The target is an SMI1/KNR4 family protein from Actinomycetes.

Target sequence: MMIHLPEGSWWDWDVVEWNAGRLCLGAGHDLSYAHHLELVLTDPVWVSCPAAFQDPVFRDPAPDEVRLLADQLGETPPVVLAFDADAGGARPAACLIAAGRLDILQGAVYRYWRELAAGERLAPGVRPPSA

Starting binder sequence: GKEEQEQKNFTPALARAHRVMTRRIRKHKREGNRAGALARLLKLMSIFEKKVKPKNEEMKKLFKDTKQELLELVESD

Here is the predicted structure of the unmutated complex.
Amino acid sequence: MMIHLPEGSWWDWDVVEWNAGRLCLGAGHDLSYAHHLELVLTDPVWVSCPAAFQDPVFRDPAPDEVRLLADQLGETPPVVLAFDADAGGARPAACLIAAGRLDILQGAVYRYWRELAAGERLAPGVRPPSA
Amino acid sequence: GKEEQEQKNFTPALARAHRVMTRRIRKHKREGNRAGALARLLKLMSIFEKKVKPKNEEMKKLFKDTKQELLELVESD
């Protein structure tokens, strides 16, 4: 599926969290140990992407990518996210993620402890200083 | 407290920035665009320079070493 990101510079991406029920991709614009956009994929069933990447170009999946998923999974998942991204190699990485649902969340997510304003969050595993 | 936590967070943030910028600099150099690589590096280093506490010698050294390594990477070859 082609997705439409909110306005903003979302050039720096990585996998924030991945478990059986959830894959979270975080995006930022200033390498400040925070991210300000998340793509949350619920019930991921196919994940092919680098752990970190830059400048993704989202697109509709190619016919051969759709066939791959149908052949390998026995069905076409409700969400198929396709993109090409710079992972540091000579060529863009072709990426494909299939899941049950996609949510796009905006808001600051800090990967370190800090006091939060309304709408801000902490990344998984961030703890308050010992008291 | 807050200052100690900010120092703890500076090191991994700078390390991640180092890895990302290394990849981007190498890509820009393959594309023949050293000027673009330098411009992005300088903008990033300005952001991190503002986070360095003047009396924290460990942060100052880490930032200085990282900046020098990335500048050398831009200018090599």

Every structure and outcome here is a computed prediction, and none has been measured in a lab.

## Round 1

What does R16W/R30K/F48Y do to the starting binder?

Result: It scores below the start, which remains the baseline. Helix 1 trades one arginine for a bulky aromatic and another for lysine, while a ring on helix 2 gains a hydroxyl. Neither design is placed reliably on the target, so contacts cannot explain the drop.

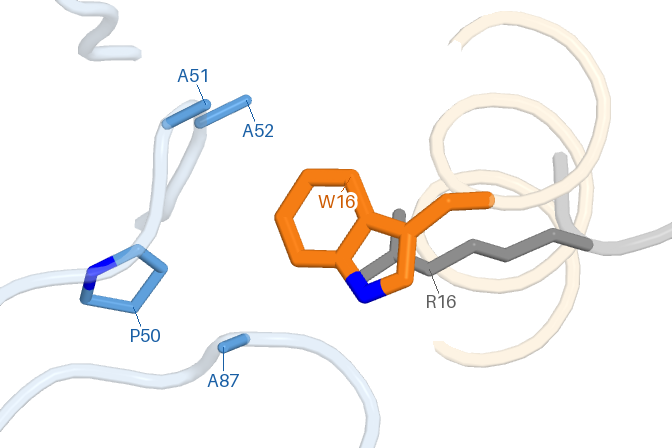
Binder R16W near target P50, A51, A52 and A87, with the old binder overlaid on the new pose, the old side chain in gray, the new one in orange and target residues in blue. Only one of the repeated predictions is pictured each time, with dashes for its possible hydrogen bonds; the description keeps to bonds found in a majority of the models.

## Round 2

How does the binder fare with R16H/A17L/R40P?

Result: The set is predicted to be harmful and is dropped. The binding position stays uncertain. Proline at 40 may disrupt helix 2, but its effect cannot be separated from the two substitutions on helix 1.

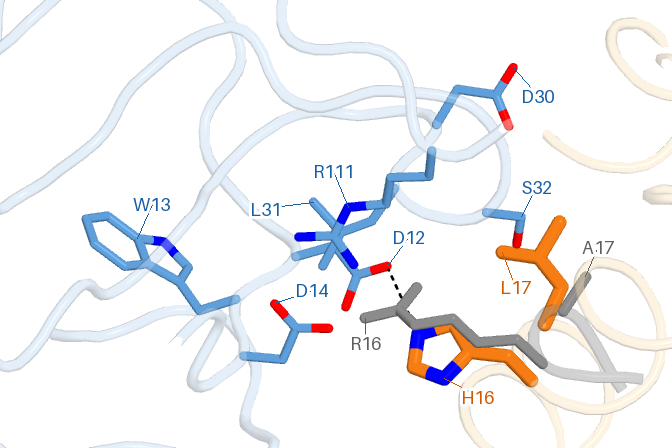
Binder R16H/A17L with target D12, W13, D14, D30, L31, S32 and R111.

## Round 3

What if R23Q/R24N turns two neighboring arginines on helix 1 into neutral amides?

Result: This variant scores below the baseline, so both arginines stay. The new side chains are shorter and uncharged, but without a trustworthy pose the loss cannot be traced to any contact.

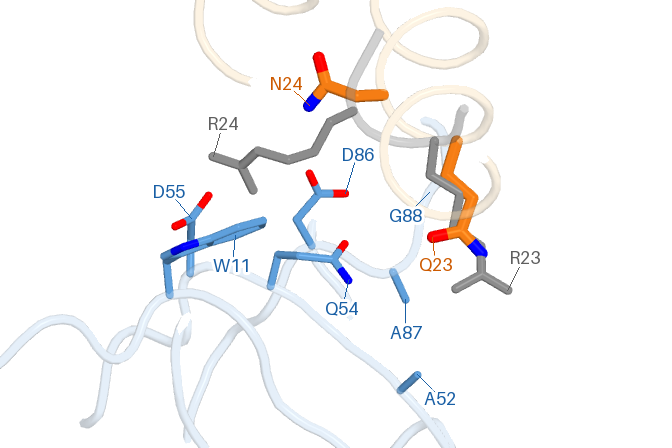
Binder R23Q/R24N with target W11, A52, Q54, D55 and D86 to G88.

## Round 4

What comes of R16F/R24K, both on helix 1?

Result: The pair is predicted to destabilize the complex, and the start is retained. Position 16 exchanges its charge for an aromatic ring, while 24 stays positive. The placement is again too doubtful to supply a reason.

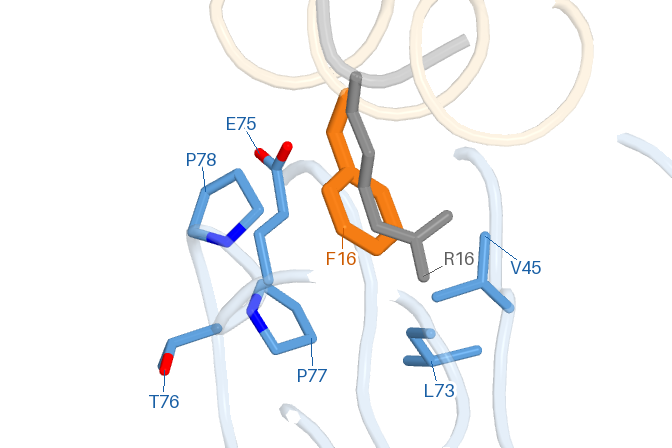
Binder R16F near target V45, L73 and E75 to P78, with the old binder overlaid on the new pose.

## Round 5

What does L44Q on helix 2 do by itself?

Result: It is predicted to stabilize the complex greatly and becomes the baseline. The binder now takes a well-defined position, in which Q44 rests against target W11 and L31 and hydrogen bonds to the L31 backbone. Glutamine is close to leucine in size but ends in an amide. It plausibly suits a spot where hydrophobic side chains lie beside exposed polar backbone.

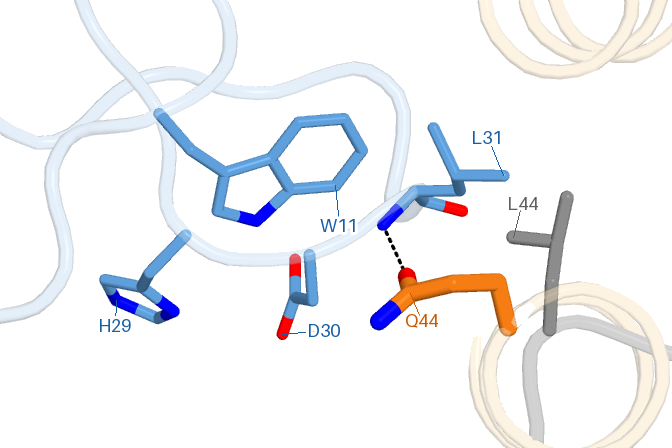
Binder L44Q with target W11, H29, D30 and L31.

## Round 6

How does R30F/F48L, one substitution on each helix, compare?

Result: It scores below the baseline and is not kept. Binder R30 forms a salt bridge with target D86 and hydrogen bonds to the backbone of target G88 and G89, whereas F30 finds no lasting partner. On helix 2, the smaller L48 only grazes target L31, which F48 lies against. Either loss could account for the decline.

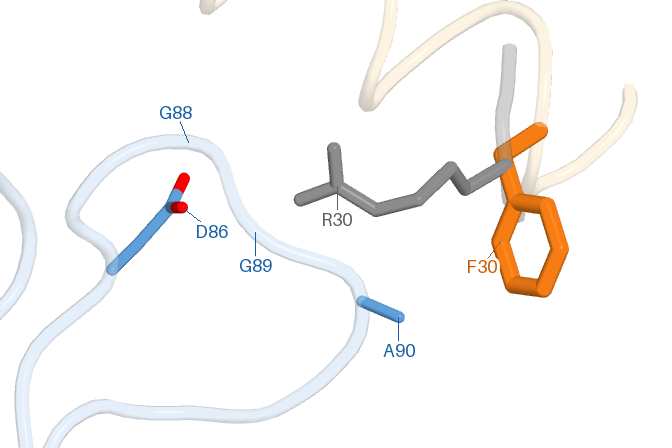
Binder R30F with target D86, G88, G89 and A90.

## Round 7

What is the effect of H18K/R24V/G36K?

Result: Together these are predicted to be helpful, and all three enter the baseline. Binder R24 leans on target W11, hydrogen bonds to Q54 and pairs with D55, while V24 merely brushes W11 and Q54. Binder positions 18 and 36 have no consistent target contact before or after.

Elsewhere on helix 1, binder Q5 moves from target P129 to W113, and N9 gains contact with target Y33 and a hydrogen bond to the W113 backbone. Binder R16 leaves Y33, and the V20 backbone loses its bond to Q54. The helix may be settling differently, but the contacts do not clearly explain the gain.

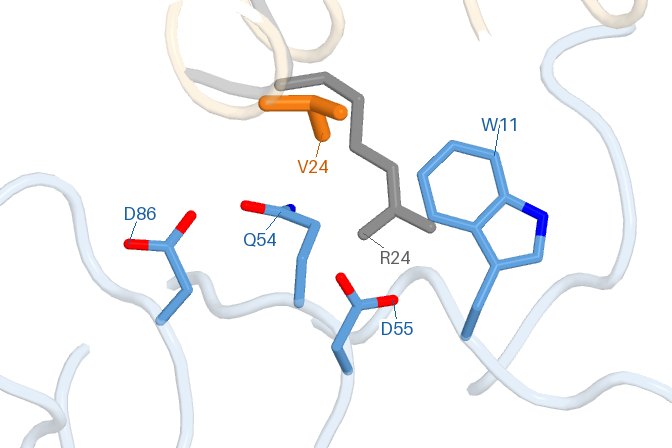
Binder R24V with target W11, Q54, D55 and D86.

## Round 8

What happens when P12A/V52A puts an alanine into each helix?

Result: The design scores above the baseline and replaces it. Binder A12 touches target Y112 as the proline did, and binder A52 keeps the valine's contact with target Y33 but not with S32. Binder Q5 regains target P129, while N9 leaves Y33. Alanine favors a helix more than proline or valine does, so steadier helices are a possible cause, though neither substitution is tested alone.

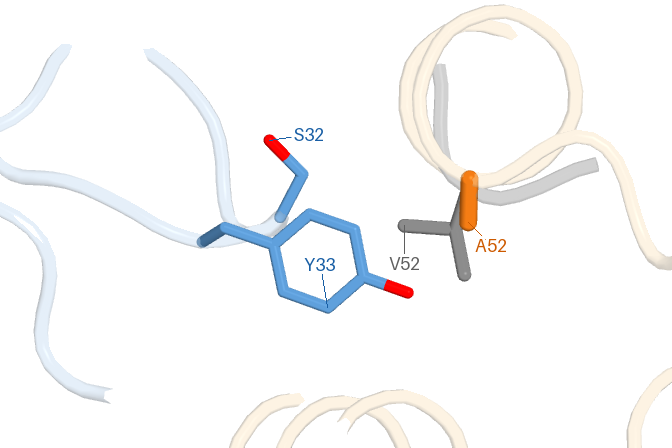
Binder V52A with target S32 and Y33.

## Round 9

Where does A12E/R23K on helix 1 leave the design?

Result: It scores far below the baseline and is rejected. Binder R23 hydrogen bonds to target Q54 and the backbone of target A52 and A87. Lysine, with a single amine at its tip, keeps only the A87 bond. Binder E12 still meets target Y112 but brings a charge beside the ring. Binder R16, K27 and R30 also lose packing against target R111, D86 and A90, respectively. Either substitution could be responsible.

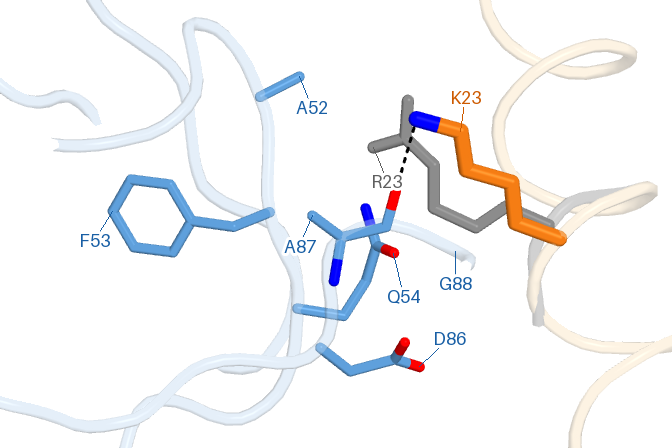
Binder R23K with target A52 to Q54 and D86 to G88.

## Round 10

What if R23G/R30H replaces two arginines on helix 1?

Result: The pair is predicted to be harmless, but brings no clear gain, so the baseline stands. Binder G23 loses the arginine's hydrogen bonds and hardly reaches target G88. Binder H30 lies against target G89 and A90 without the bond R30 makes to the G89 backbone.

Meanwhile, binder V24 settles against target Q54 and K27 gains a salt bridge with target D86, which may compensate. The R23 network appears dispensable in this setting, so its loss alone is an incomplete explanation for round 9.

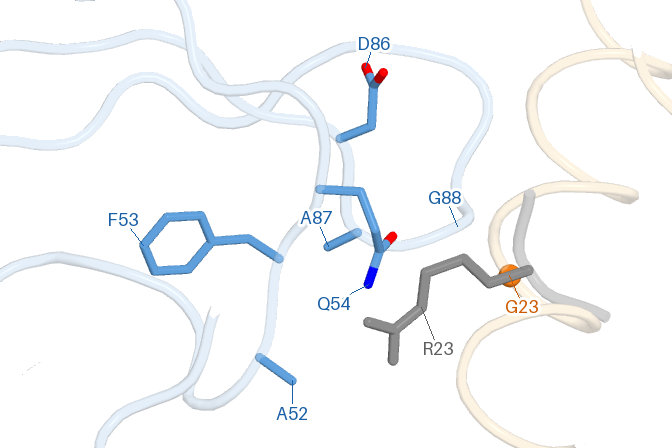
Binder R23G with target A52 to Q54 and D86 to G88.

## Round 11

How does the complex respond to A12L/R23K/K51E?

Result: The combination is predicted to destabilize it severely and is discarded. Binder L12 leaves target Y112 and only skims Y33. Nearby, binder A13 also loses Y112, and N9 loses its bond to the target W113 backbone. Of the hydrogen bonds at binder position 23, lysine again keeps only the one to target A87.

On helix 2, E51 still touches target S32 but gives up the lysine's salt bridge with target D30. Extra bulk at 12 and reversed charge at 51 are both plausible costs, though neither is isolated.

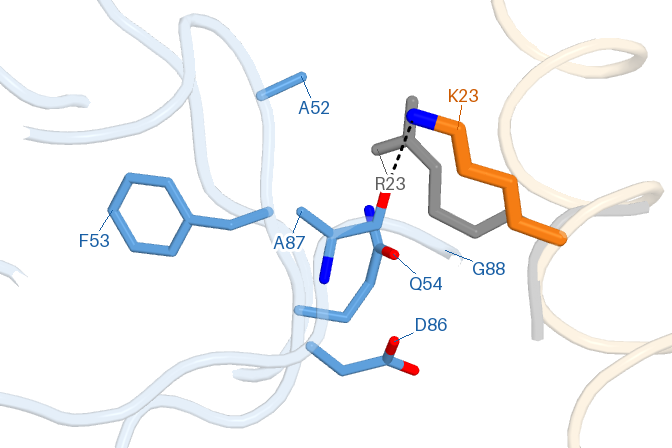
Binder R23K beside target A52, F53, Q54, D86, A87 and G88.

## Round 12

What does M21L/K27T change on helix 1?

Result: It scores about level with the baseline and is not carried forward. Binder L21 covers target L31 as methionine does. Binder T27 trades the lysine's salt bridge with target D55 for a hydrogen bond to D86. Other packing shifts both ways, with binder R40 gaining target W11 and Q44 losing L31, for example. These exchanges may roughly cancel.

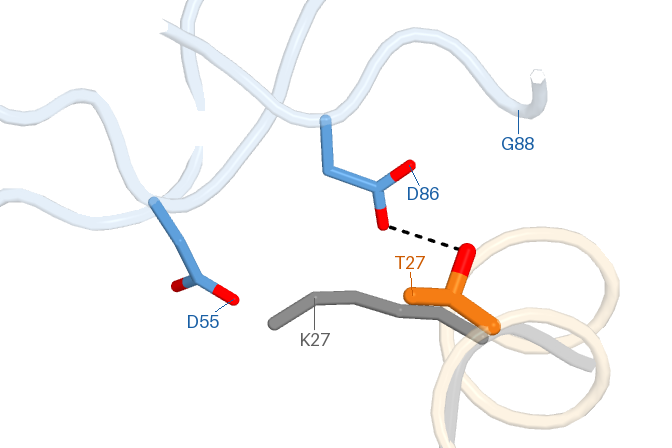
Binder K27T with target D55, D86 and G88.

## Round 13

What follows from A12S/R23I?

Result: This pair is predicted to be harmful, leaving the baseline unchanged. Binder S12 keeps the contact with target Y112. Binder I23 sits against target Q54 and G88, but its side chain cannot hydrogen bond. Since glycine is tolerated in round 10, the cost may come from covering polar groups with a hydrophobic side chain, or from serine's weaker preference for a helix.

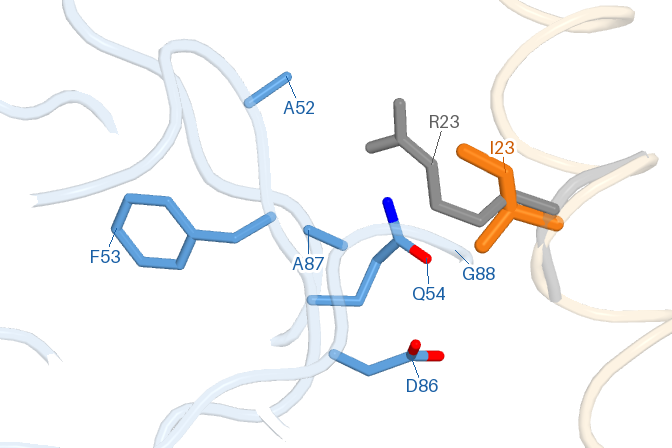
Binder R23I with target A52 to Q54 and D86 to G88.

## Round 14

And how does R16E/R23I fare?

Result: It scores far below the baseline and is set aside. Binder R16 forms salt bridges with target D12 and D14, despite lying near the positive target R111. E16 reverses this, pairing with R111 but facing both aspartates with a like charge. Binder I23 again lacks the arginine's hydrogen bonds, N9 and A12 lose target Y112, and N9 loses its bond to target W113.

The fall is larger than in round 13, which shares R23I. That suggests the charge reversal at 16 adds a cost of its own.

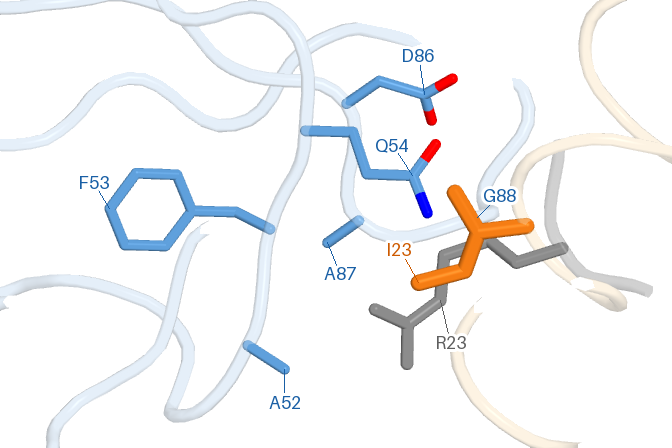
Binder R23I beside target A52, F53, Q54, D86, A87 and G88.

## Round 15

What does K27Q/R40H/F48M do across the two helices?

Result: It is predicted to destabilize the complex, so the baseline holds. Binder K27 and R40 both form salt bridges with target D55, and neither replacement does: Q27 only rests on target D86, and H40 lies against target W11. Binder M48 keeps target S32 but loses L31. Leaving D55 without these partners and thinning the packing on L31 may both contribute.

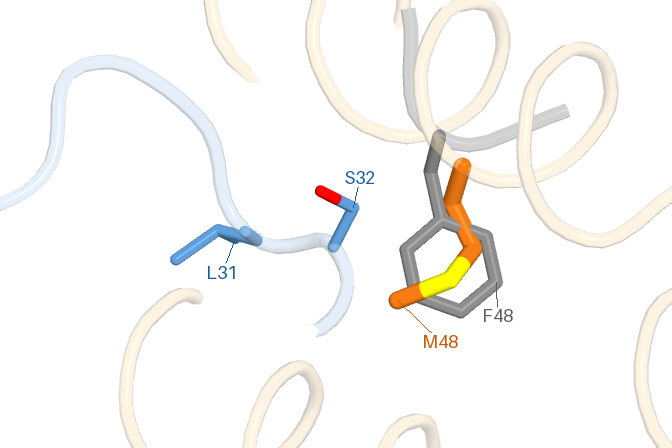
Binder F48M with target L31 and S32.

## Round 16

What happens with Q44K alone on helix 2?

Result: The substitution is predicted to be very harmful and is not adopted. Binder Q44 touches target W11 and L31, while K44 keeps only W11. The effect reaches helix 1, where R16 loses packing against target R111, and R23 loses target D86 and its bond to the A87 backbone.

A charged tip probably suits this partly hydrophobic site poorly. The Q44 hydrogen bond of round 5 is absent from the current baseline and returns in several lower-scoring variants, so it cannot fully explain glutamine's advantage.

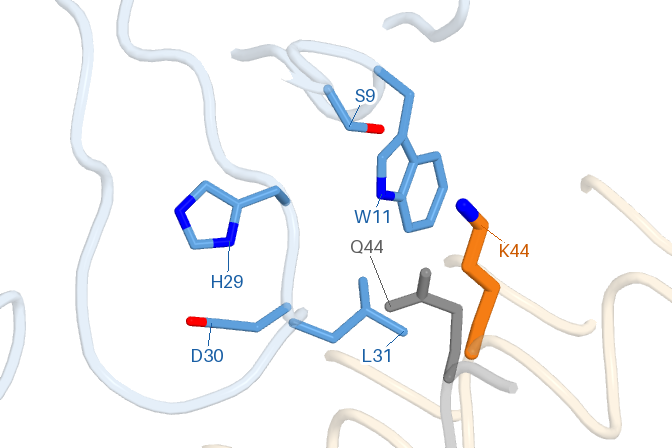
Binder Q44K with target S9, W11, H29, D30 and L31.

## The overall best

The best design is the one from round 8. It carries P12A/H18K/R24V/G36K/L44Q/V52A, scores far above the start and has a confidently predicted interface.

Final binder sequence: GKEEQEQKNFTAALARAKRVMTRVIRKHKREGNRAKALARLLKQMSIFEKKAKPKNEEMKKLFKDTKQELLELVESD

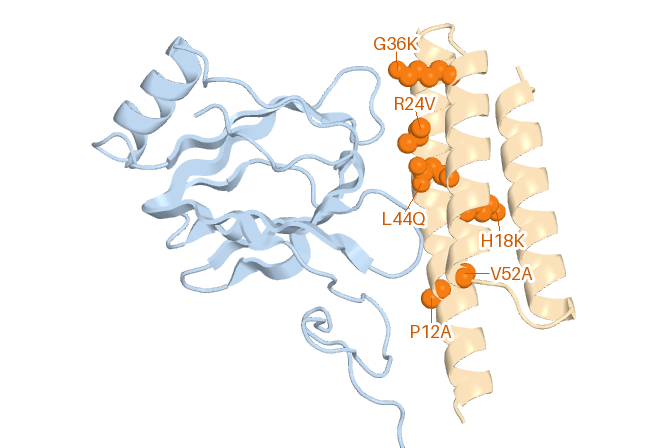
The whole final complex, with the target in pale blue, the binder in pale orange and side chains that differ from the start as orange spheres.

## What does this target want from a binder?

The predictions most clearly favor glutamine at binder position 44, against target W11 and L31. It is the only position tested alone, and both leucine and lysine score far lower. Around it, binder A17, V20, M21 and F48 give target L31 a hydrophobic surround. Leucine appears acceptable at 21, while every combination that replaces F48 loses ground.

The favored design also meets the target's acidic residues with positive side chains: binder R16 at target D12 and D14, K27 and R40 at target D55, and K51 at target D30. Binder R23 and R30 hydrogen bond to the backbone of the target loop spanning A87 to G89, although R23G/R30H is tolerated. Small, helix-friendly alanines at binder 12 and 52, favored as a pair, sit against target Y112 and Y33.

On the weaker evidence of combined substitutions, the predictions argue against glutamate at binder 16 or 51, removing both salt bridges to target D55, lysine or isoleucine at binder 23, phenylalanine at 30, and glutamate, leucine or serine at 12.